# Designing a minibinder against a bacterial DNA repair methyltransferase

The binder covers a patch of bacterial methylated-DNA--protein-cysteine methyltransferase where helices and loops present a phenylalanine amid threonines and charged side chains. All structures and binding outcomes here are computed, and none has been checked by experiment.

Target: MNEVQMKCETTIGTIFISATSDYITRIFWTKAPVSFVSLDSRTKEAILIKKAKKQIDEYLAGKRKEFDLPIFYEGTTFQKEVWRELCNIPYGKTINYSELAIKVKRPKAVRAVGSANGKNPLSIVVPCHRVIGKSGELSGYAGGVKIKEALLKLEGLK

Starting binder: MSIVERIARRYGPRYDLRQLDRMLDRAERAELRAQRRGASEREQERLSILAYAIIEMIDRAEEREEREQRRRRR

This is the structural model for those sequences.
Amino acid sequence: MNEVQMKCETTIGTIFISATSDYITRIFWTKAPVSFVSLDSRTKEAILIKKAKKQIDEYLAGKRKEFDLPIFYEGTTFQKEVWRELCNIPYGKTINYSELAIKVKRPKAVRAVGSANGKNPLSIVVPCHRVIGKSGELSGYAGGVKIKEALLKLEGLK
Amino acid sequence: MSIVERIARRYGPRYDLRQLDRMLDRAERAELRAQRRGASEREQERLSILAYAIIEMIDRAEEREEREQRRRRR
Repeated sequence: MNEVQMKCETTIGTIFISATSDYITRIFWTKAPVSFVSLDSRTKEAILIKKAKKQIDEYLAGKRKEFDLPIFYEGTTFQKEVWRELCNIPYGKTINYSELAIKVKRPKAVRAVGSANGKNPLSIVVPCHRVIGKSGELSGYAGGVKIKEALLKLEGLK
Repeated sequence: MSIVERIARRYGPRYDLRQLDRMLDRAERAELRAQRRGASEREQERLSILAYAIIEMIDRAEEREEREQRRRRR
């Protein structure tokens, strides 16, 4: 399976979307170490990336609350447990890092959960922006505080 | 006491948080490489245990630093 990427412009800035023929594998703020595919490409990978881009644009426009995309992420057992629990946080809701640690059955592992949250390979679609500090802190988001704040504001959380 | 806790208790006091963060990064990469090359189930489990042990060491190191900060305030 070849993994390729596309540089995509959005209302919140540039993102890079990677896919194989079957899965979206990365949505992130910096490029991946894989080949680029052109916007004009009609490969399965390019079609899937464009589907993801369309859904992200709909979400950013306030027209979509859930994603319908085949996703796959590689990670350690611990990281995948964290990212799976992120997918359970509904649109328009937040939890704090201590609550996330409890959800992965390691209530003392707050620092480790925060680290895994920040390494989420599928920004926006796997909603790591919905995890905030106990006092409302927005630090630790891979796209930066301004993007995290914009996503939360979009979802009605200001 | 679990194997993760035994490892963390035995080896954790040797390292500060910055060292442990780097160790966790290295352990994560090793686990990913083993997954990608199709390493045996036993090898993958061993690497997972190591990563969890480092996470436990980080938790204990944070508790130590918190205790030291309280002592300095007094």

Mutated residues always belong to the binder. Each candidate is built on and compared with the current lead, initially the starting binder.

## Candidate 1

Problem: Glu31 hydrogen-bonds to target Thr77, Tyr52 contacts target Phe78, Arg106 and Glu81, and Ile55 rests against target Phe78 and Ala112. Does Glu31Lys + Tyr52Ala + Ile55Val compromise predicted binding?

Solution: Yes, severely. No reliable pose emerges. Losing hydrogen bonds and nonpolar bulk together probably explains it.

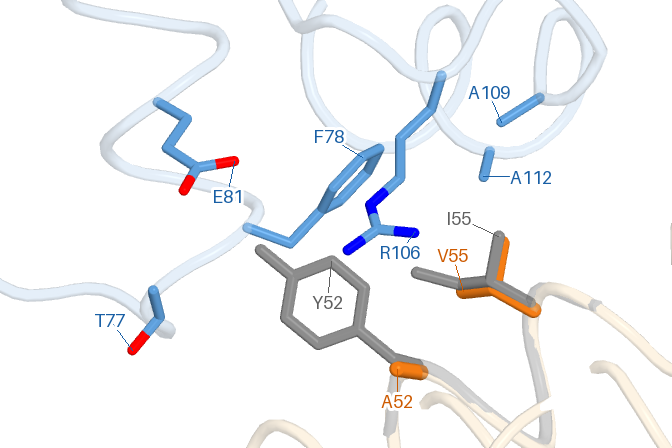
Ile55Val and Tyr52Ala overlaid on the earlier pose near target Phe78 and Glu81, with old side chains gray, new ones orange and target residues blue. These views use one predicted model apiece and draw its polar contacts as dashes; the description keeps to bonds found in a majority of the models.

## Candidate 2

Problem: Asp59, in helix 3, lies against target Lys108 and Ala109; binder loop residues Asp16 and Arg74 lack steady contacts. Is predicted binding diminished by Asp16Asn + Asp59Pro + Arg74Gln?

Solution: Yes, greatly. The binder's placement becomes uncertain. Proline lacks a backbone hydrogen-bond donor and may disrupt the helix.

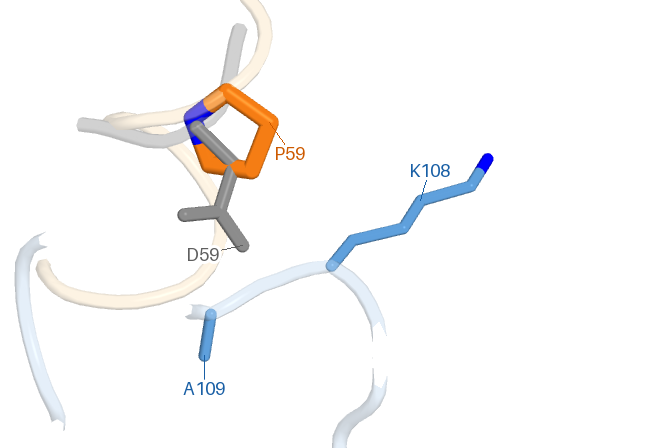
Asp59Pro overlaid on the earlier pose beside target Lys108 and Ala109.

## Candidate 3

Problem: Asp25 and Glu62 form salt bridges with target Lys119 and Arg111, respectively, and Ile55 meets target Phe78. Is Asp25Asn + Ile55Glu + Glu62Gln predicted to bind better, worse or the same?

Solution: Far worse, with no dependable pose. Neutralizing both acids and putting charge against a nonpolar patch could each contribute.

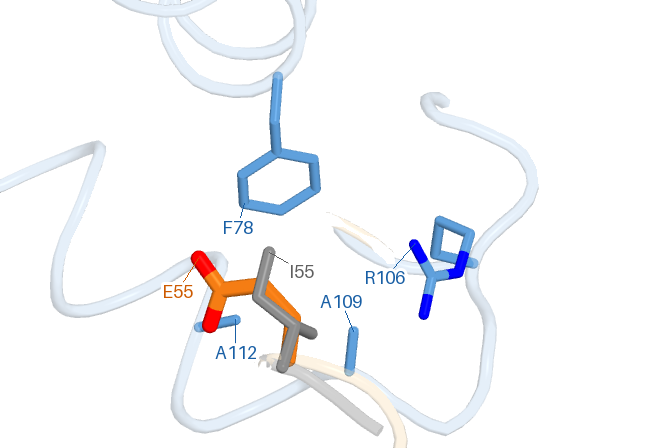
Ile55Glu near target Phe78 and Ala112.

## Candidate 4

Problem: Ile49, in helix 3, makes no lasting target contact. Should Ile49Ala go forward into affinity maturation?

Solution: Yes; it boosts predicted binding and becomes the current lead. Ala49 also stays clear of the target, so contacts do not explain the gain.

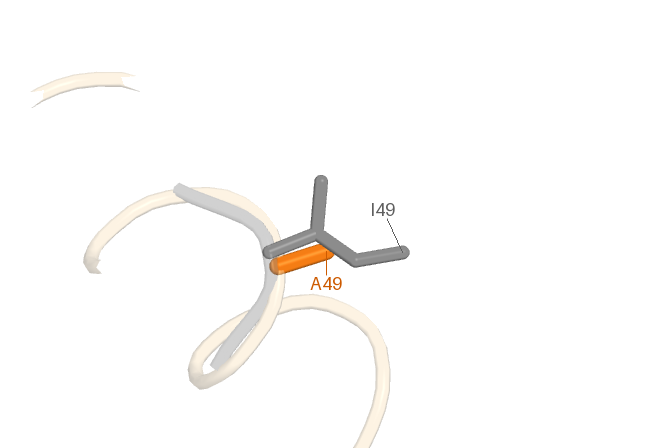
Ile49Ala, with no target residue close enough to draw.

## Candidate 5

Problem: In the current lead, Leu17 touches target Arg111, Gln35 hydrogen-bonds to target Gly75's backbone, and Ile55 meets target Phe78. How should Leu17Val + Gln35Arg + Ile55Glu rank for predicted binding?

Solution: Far below the lead, without a trustworthy pose. Glutamate beside the aromatic ring is again a suspect, though untested alone.

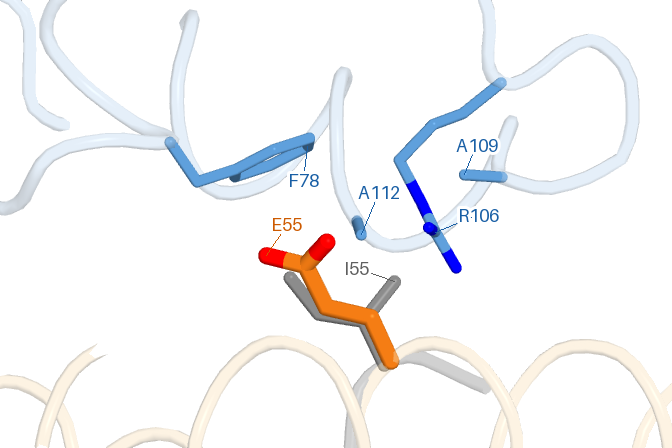
Ile55Glu overlaid on the earlier pose near target Phe78 and Ala112.

## Candidate 6

Problem: Glu28 and Glu63 pair with target Lys119 and Lys108, respectively; Tyr52 contacts target Thr77, Phe78, Glu81 and Arg106. Does Glu28Gly + Tyr52His + Glu63Ser make the modelled association less stable?

Solution: Yes. Gly28 only grazes target Thr76, Ser63 loses contact, and His52 keeps just Arg106, now with a hydrogen bond. That probably cannot replace the lost salt bridges and aromatic packing.

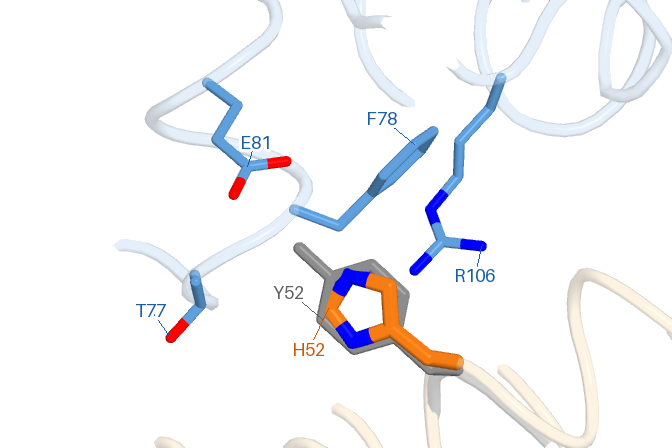
Tyr52His among target Thr77, Phe78, Glu81 and Arg106.

## Candidate 7

Problem: Asp25 pairs with target Lys119, Glu62 lies along target Arg111, and binder Arg74 has no steady partner. Does Asp25Glu + Glu62Leu + Arg74Gln compromise predicted binding?

Solution: Yes, badly. The model finds no convincing arrangement. Leucine may suit these positively charged surroundings less well than an acid.

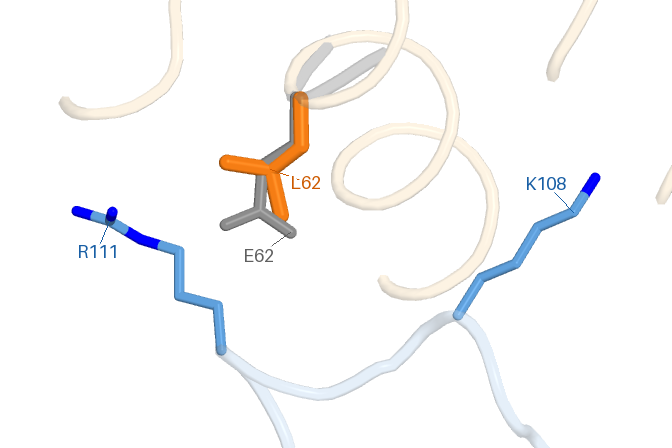
Glu62Leu overlaid on the earlier pose near target Lys108 and Arg111.

## Candidate 8

Problem: Leu32, in helix 2, sits against target Glu74 and Gly75; Arg60 has no regular target contact. Is predicted binding diminished by Leu32Ile + Arg60Glu?

Solution: No, it is enhanced, making this the current lead. Ile32 keeps the same partners and Glu60 gains none. A subtler fit or less positive charge near a basic surface might help; neither mutation is isolated.

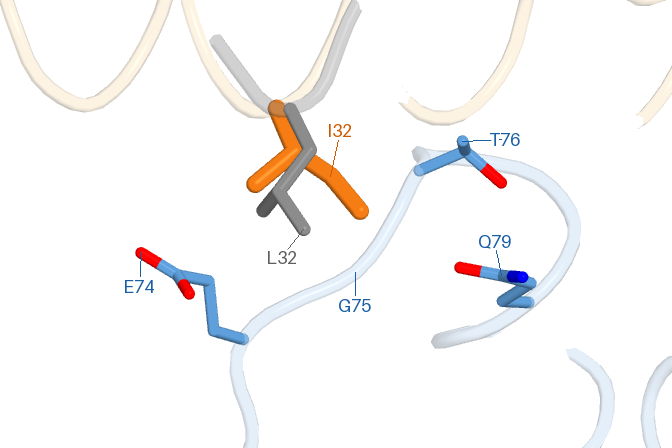
Leu32Ile beside target Glu74, Gly75 and Thr76.

## Candidate 9

Problem: Gln35 hydrogen-bonds to target Gly75, and Asp59 touches target Lys108 and Ala109. Is Gln35Val + Asp59Glu predicted to bind better, worse or the same?

Solution: Worse. Glu59 retains both neighbors, while Val35 loses contact. Valine's side chain cannot hydrogen-bond, making it the likelier cause.

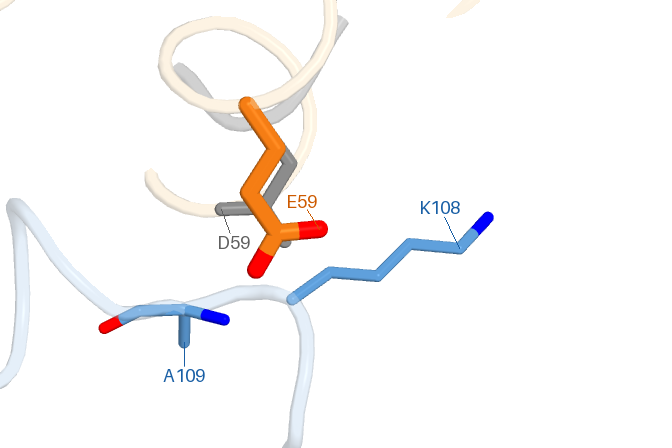
Asp59Glu beside target Lys108 and Ala109.

## Candidate 10

Problem: Asp16 has no steady partner, Asp25 pairs with target Lys119, and Ile55 contacts target Phe78 and Ala112. Should Asp16Asn + Asp25Glu + Ile55Val go forward?

Solution: No; it strongly undermines predicted binding. Asn16 stays unengaged, Glu25 only brushes Lys119, and binder Glu63 loses its salt bridge to target Lys108. Val55 keeps both partners but may fit less snugly.

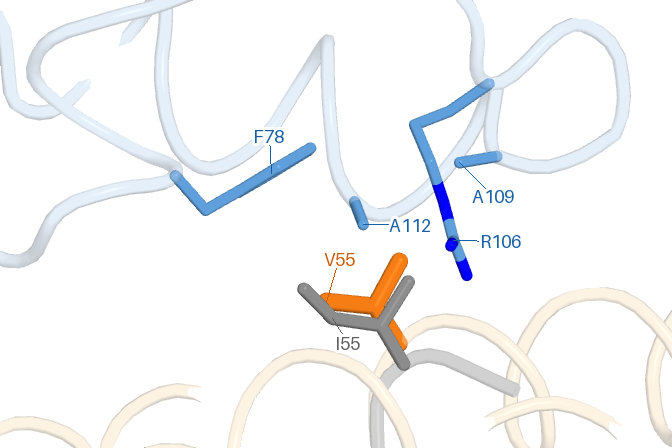
Ile55Val near target Phe78 and Ala112.

## Candidate 11

Problem: Ser2 and Leu24 lack steady target contacts, whereas Ile55 meets target Phe78 and Ala112. How should Ser2Thr + Leu24Phe + Ile55Val rank for predicted binding?

Solution: Far below the lead, with its placement unresolved. Valine at 55 is a recurring suspect, although bulky Phe24 could also disturb the helices.

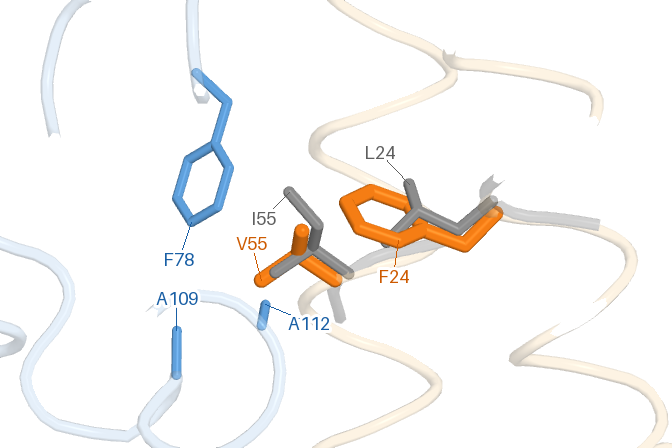
Ile55Val and Leu24Phe near target Phe78, Ala109 and Ala112.

## Candidate 12

Problem: Leu17 and Glu62 both touch target Arg111; Glu31 contacts target Thr76 and hydrogen-bonds to target Thr77's side chain and backbone. Does Leu17Tyr + Glu31Ile + Glu62Asp make the modelled association less stable?

Solution: Yes, much less. Tyr17 keeps Arg111, but Asp62 scarcely reaches it and binder Asp21 loses its salt bridge there. Ile31 retains only Thr76. These lost polar interactions plausibly loosen the interface.

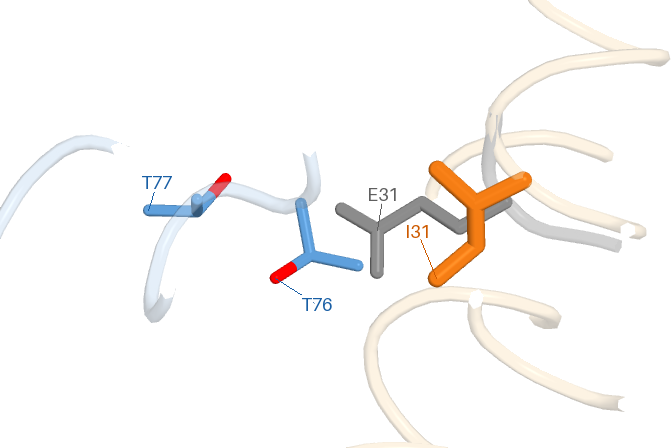
Glu31Ile beside target Thr76 and Thr77.

## Candidate 13

Problem: Glu62, in helix 3, lies along target Arg111. Does Glu62Arg compromise predicted binding?

Solution: Yes. Arg62 still touches Arg111 but brings positive charges together, so repulsion is the likely cost.

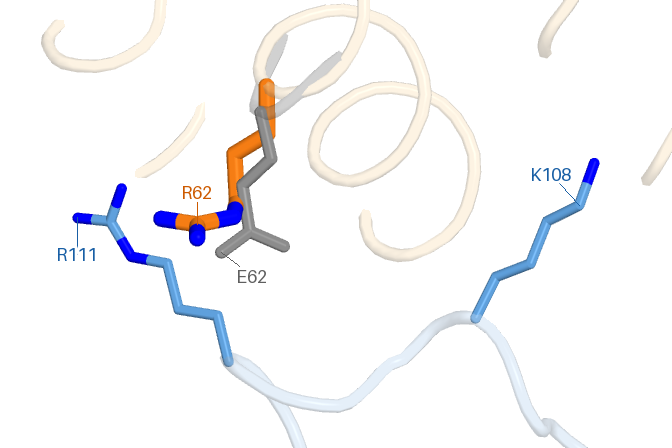
Glu62Arg near target Lys108 and Arg111.

## Candidate 14

Problem: Ile55 nestles against target Phe78 and Ala112. Is predicted binding diminished by Ile55Val alone?

Solution: Yes, sharply. Val55 keeps Ala112 but loses Phe78. Binder Glu62 gains a salt bridge to target Arg111, while binder Leu17, Asp25 and Tyr52 each lose a contact. Isoleucine's extra carbon apparently helps seat the binder, and its removal could account for much of the decline in candidates 1, 10 and 11.

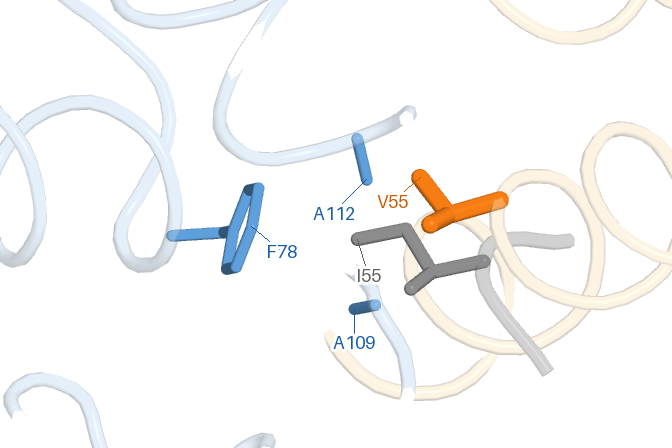
Ile55Val near target Phe78, Ala109 and Ala112.

## Candidate 15

Problem: Arg74, the binder's last residue, has no stable target contact. Is Arg74Gln predicted to bind better, worse or the same?

Solution: About the same, so the lead stands. Gln74 is equally unengaged, suggesting that the other mutations drive the losses in candidates 2 and 7.

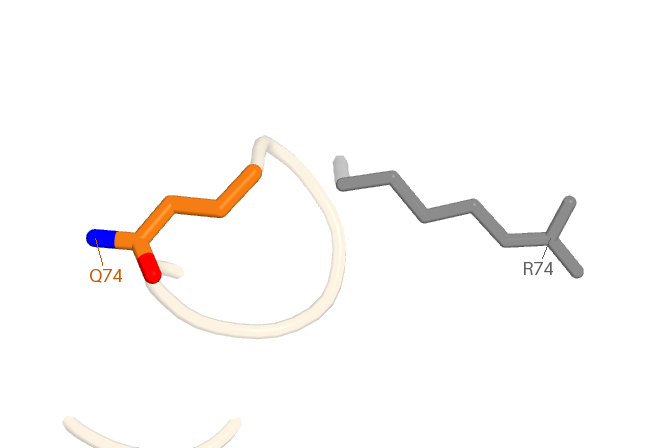
Binder Arg74Gln, with no target residue close enough to draw.

## Candidate 16

Problem: Glu5, in helix 1, and Ala51, in helix 3, lack steady target contacts; Asp25 pairs with target Lys119. Should Glu5Gln + Asp25Glu + Ala51Val go forward?

Solution: Yes; predicted binding improves, and this becomes the current lead. Gln5 remains unengaged, Glu25 only skims Lys119, and Val51 lightly touches target Thr76. Valine may fill spare space, but these faint contacts do not settle the cause. The salt bridge at 25 appears dispensable here.

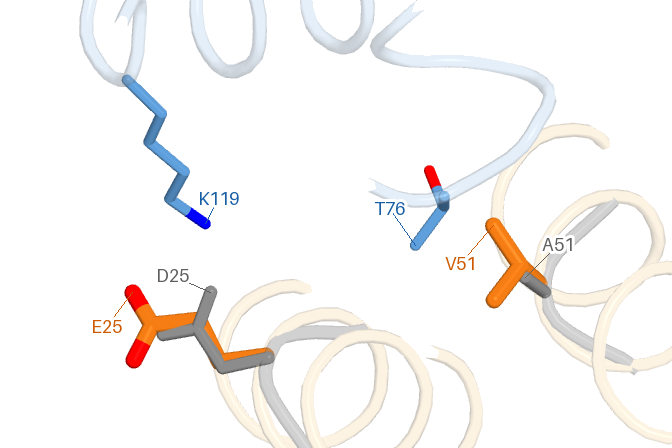
Asp25Glu and Ala51Val near target Lys119 and Thr76.

## Candidate 17

Problem: Glu25 grazes target Lys119, Ile55 contacts target Phe78 and Ala112, and Ile58 rests on target Arg111. How should Glu25Asp + Ile55Leu + Ile58Met rank for predicted binding?

Solution: Far below the lead. Asp25 makes no steady contact, Met58 keeps Arg111, and Leu55 loses Ala112. Binder Leu17 slips off Arg111, while binder Glu56 gains a salt bridge to target Arg106. Leucine matches isoleucine's size, so shape may matter at 55.

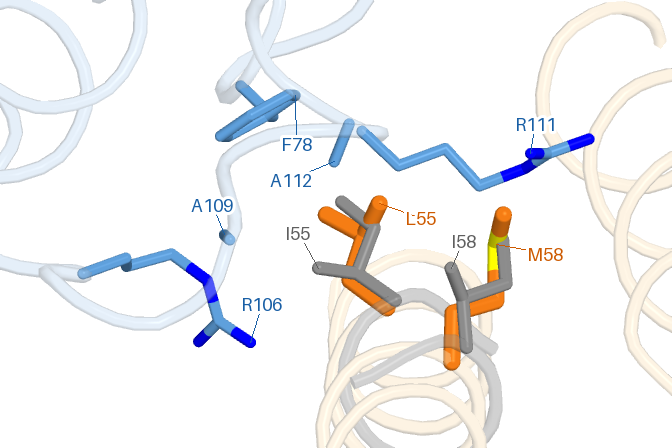
Ile55Leu and Ile58Met near target Phe78, Arg111 and Ala112.

## Candidate 18

Problem: Arg36 forms a salt bridge with target Glu74; Tyr52 lies against target Thr77, Phe78 and Arg106 and hydrogen-bonds to target Glu81. Does Arg36Ala + Tyr52Lys make the modelled association less stable?

Solution: Yes, far less. Ala36 loses contact, and Lys52 holds only Glu81, through a salt bridge. Binder Leu17, Ile32 and Ile58 also lose contacts. A charge pair probably cannot replace the ring's broad packing, though losing Arg36 may contribute.

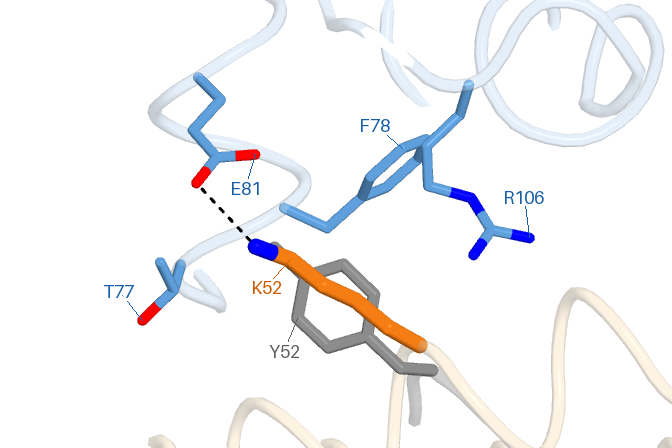
Tyr52Lys among target Thr77, Phe78, Glu81 and Arg106.

## What the predictions favor

Candidate 16 is the overall best, predicted to bind far better than the starting binder through a confidently modelled interface. It carries Glu5Gln + Asp25Glu + Leu32Ile + Ile49Ala + Ala51Val + Arg60Glu.

Final binder: MSIVQRIARRYGPRYDLRQLDRMLERAERAEIRAQRRGASEREQERLSALVYAIIEMIDEAEEREEREQRRRRR

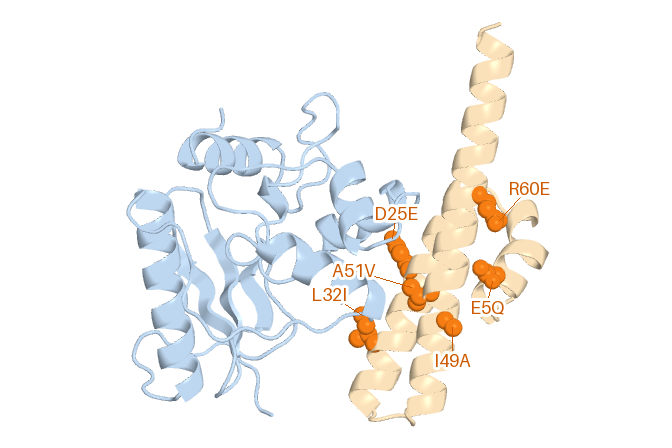
The final complex, with the target pale blue, the binder pale orange and side chains that differ from the start as orange spheres.

The predictions favor a close nonpolar fit around target Phe78: isoleucine at binder position 55, reaching target Ala112 too, and tyrosine at 52, combining ring packing with a hydrogen bond to target Glu81.

Along the target's Glu74–Thr77 stretch, they favor hydrogen-bonding binder side chains at Glu31 and Gln35, nonpolar Ile32, and positively charged Arg36. Binder acids Asp21, Glu28, Asp59, Glu62 and Glu63 face target Lys108, Arg111 and Lys119, while binder Leu17 and Ile58 lie along Arg111. Most of these preferences rest on contacts and combined mutations.

The clearest things to avoid are valine at 55 and arginine at 62, each unfavorable alone. Combined mutations also argue against leucine or glutamate at 55, proline at 59, losing the ring at 52, and removing the hydrogen bonds at 31 and 35. The predicted gains come from changes that leave these central residues intact.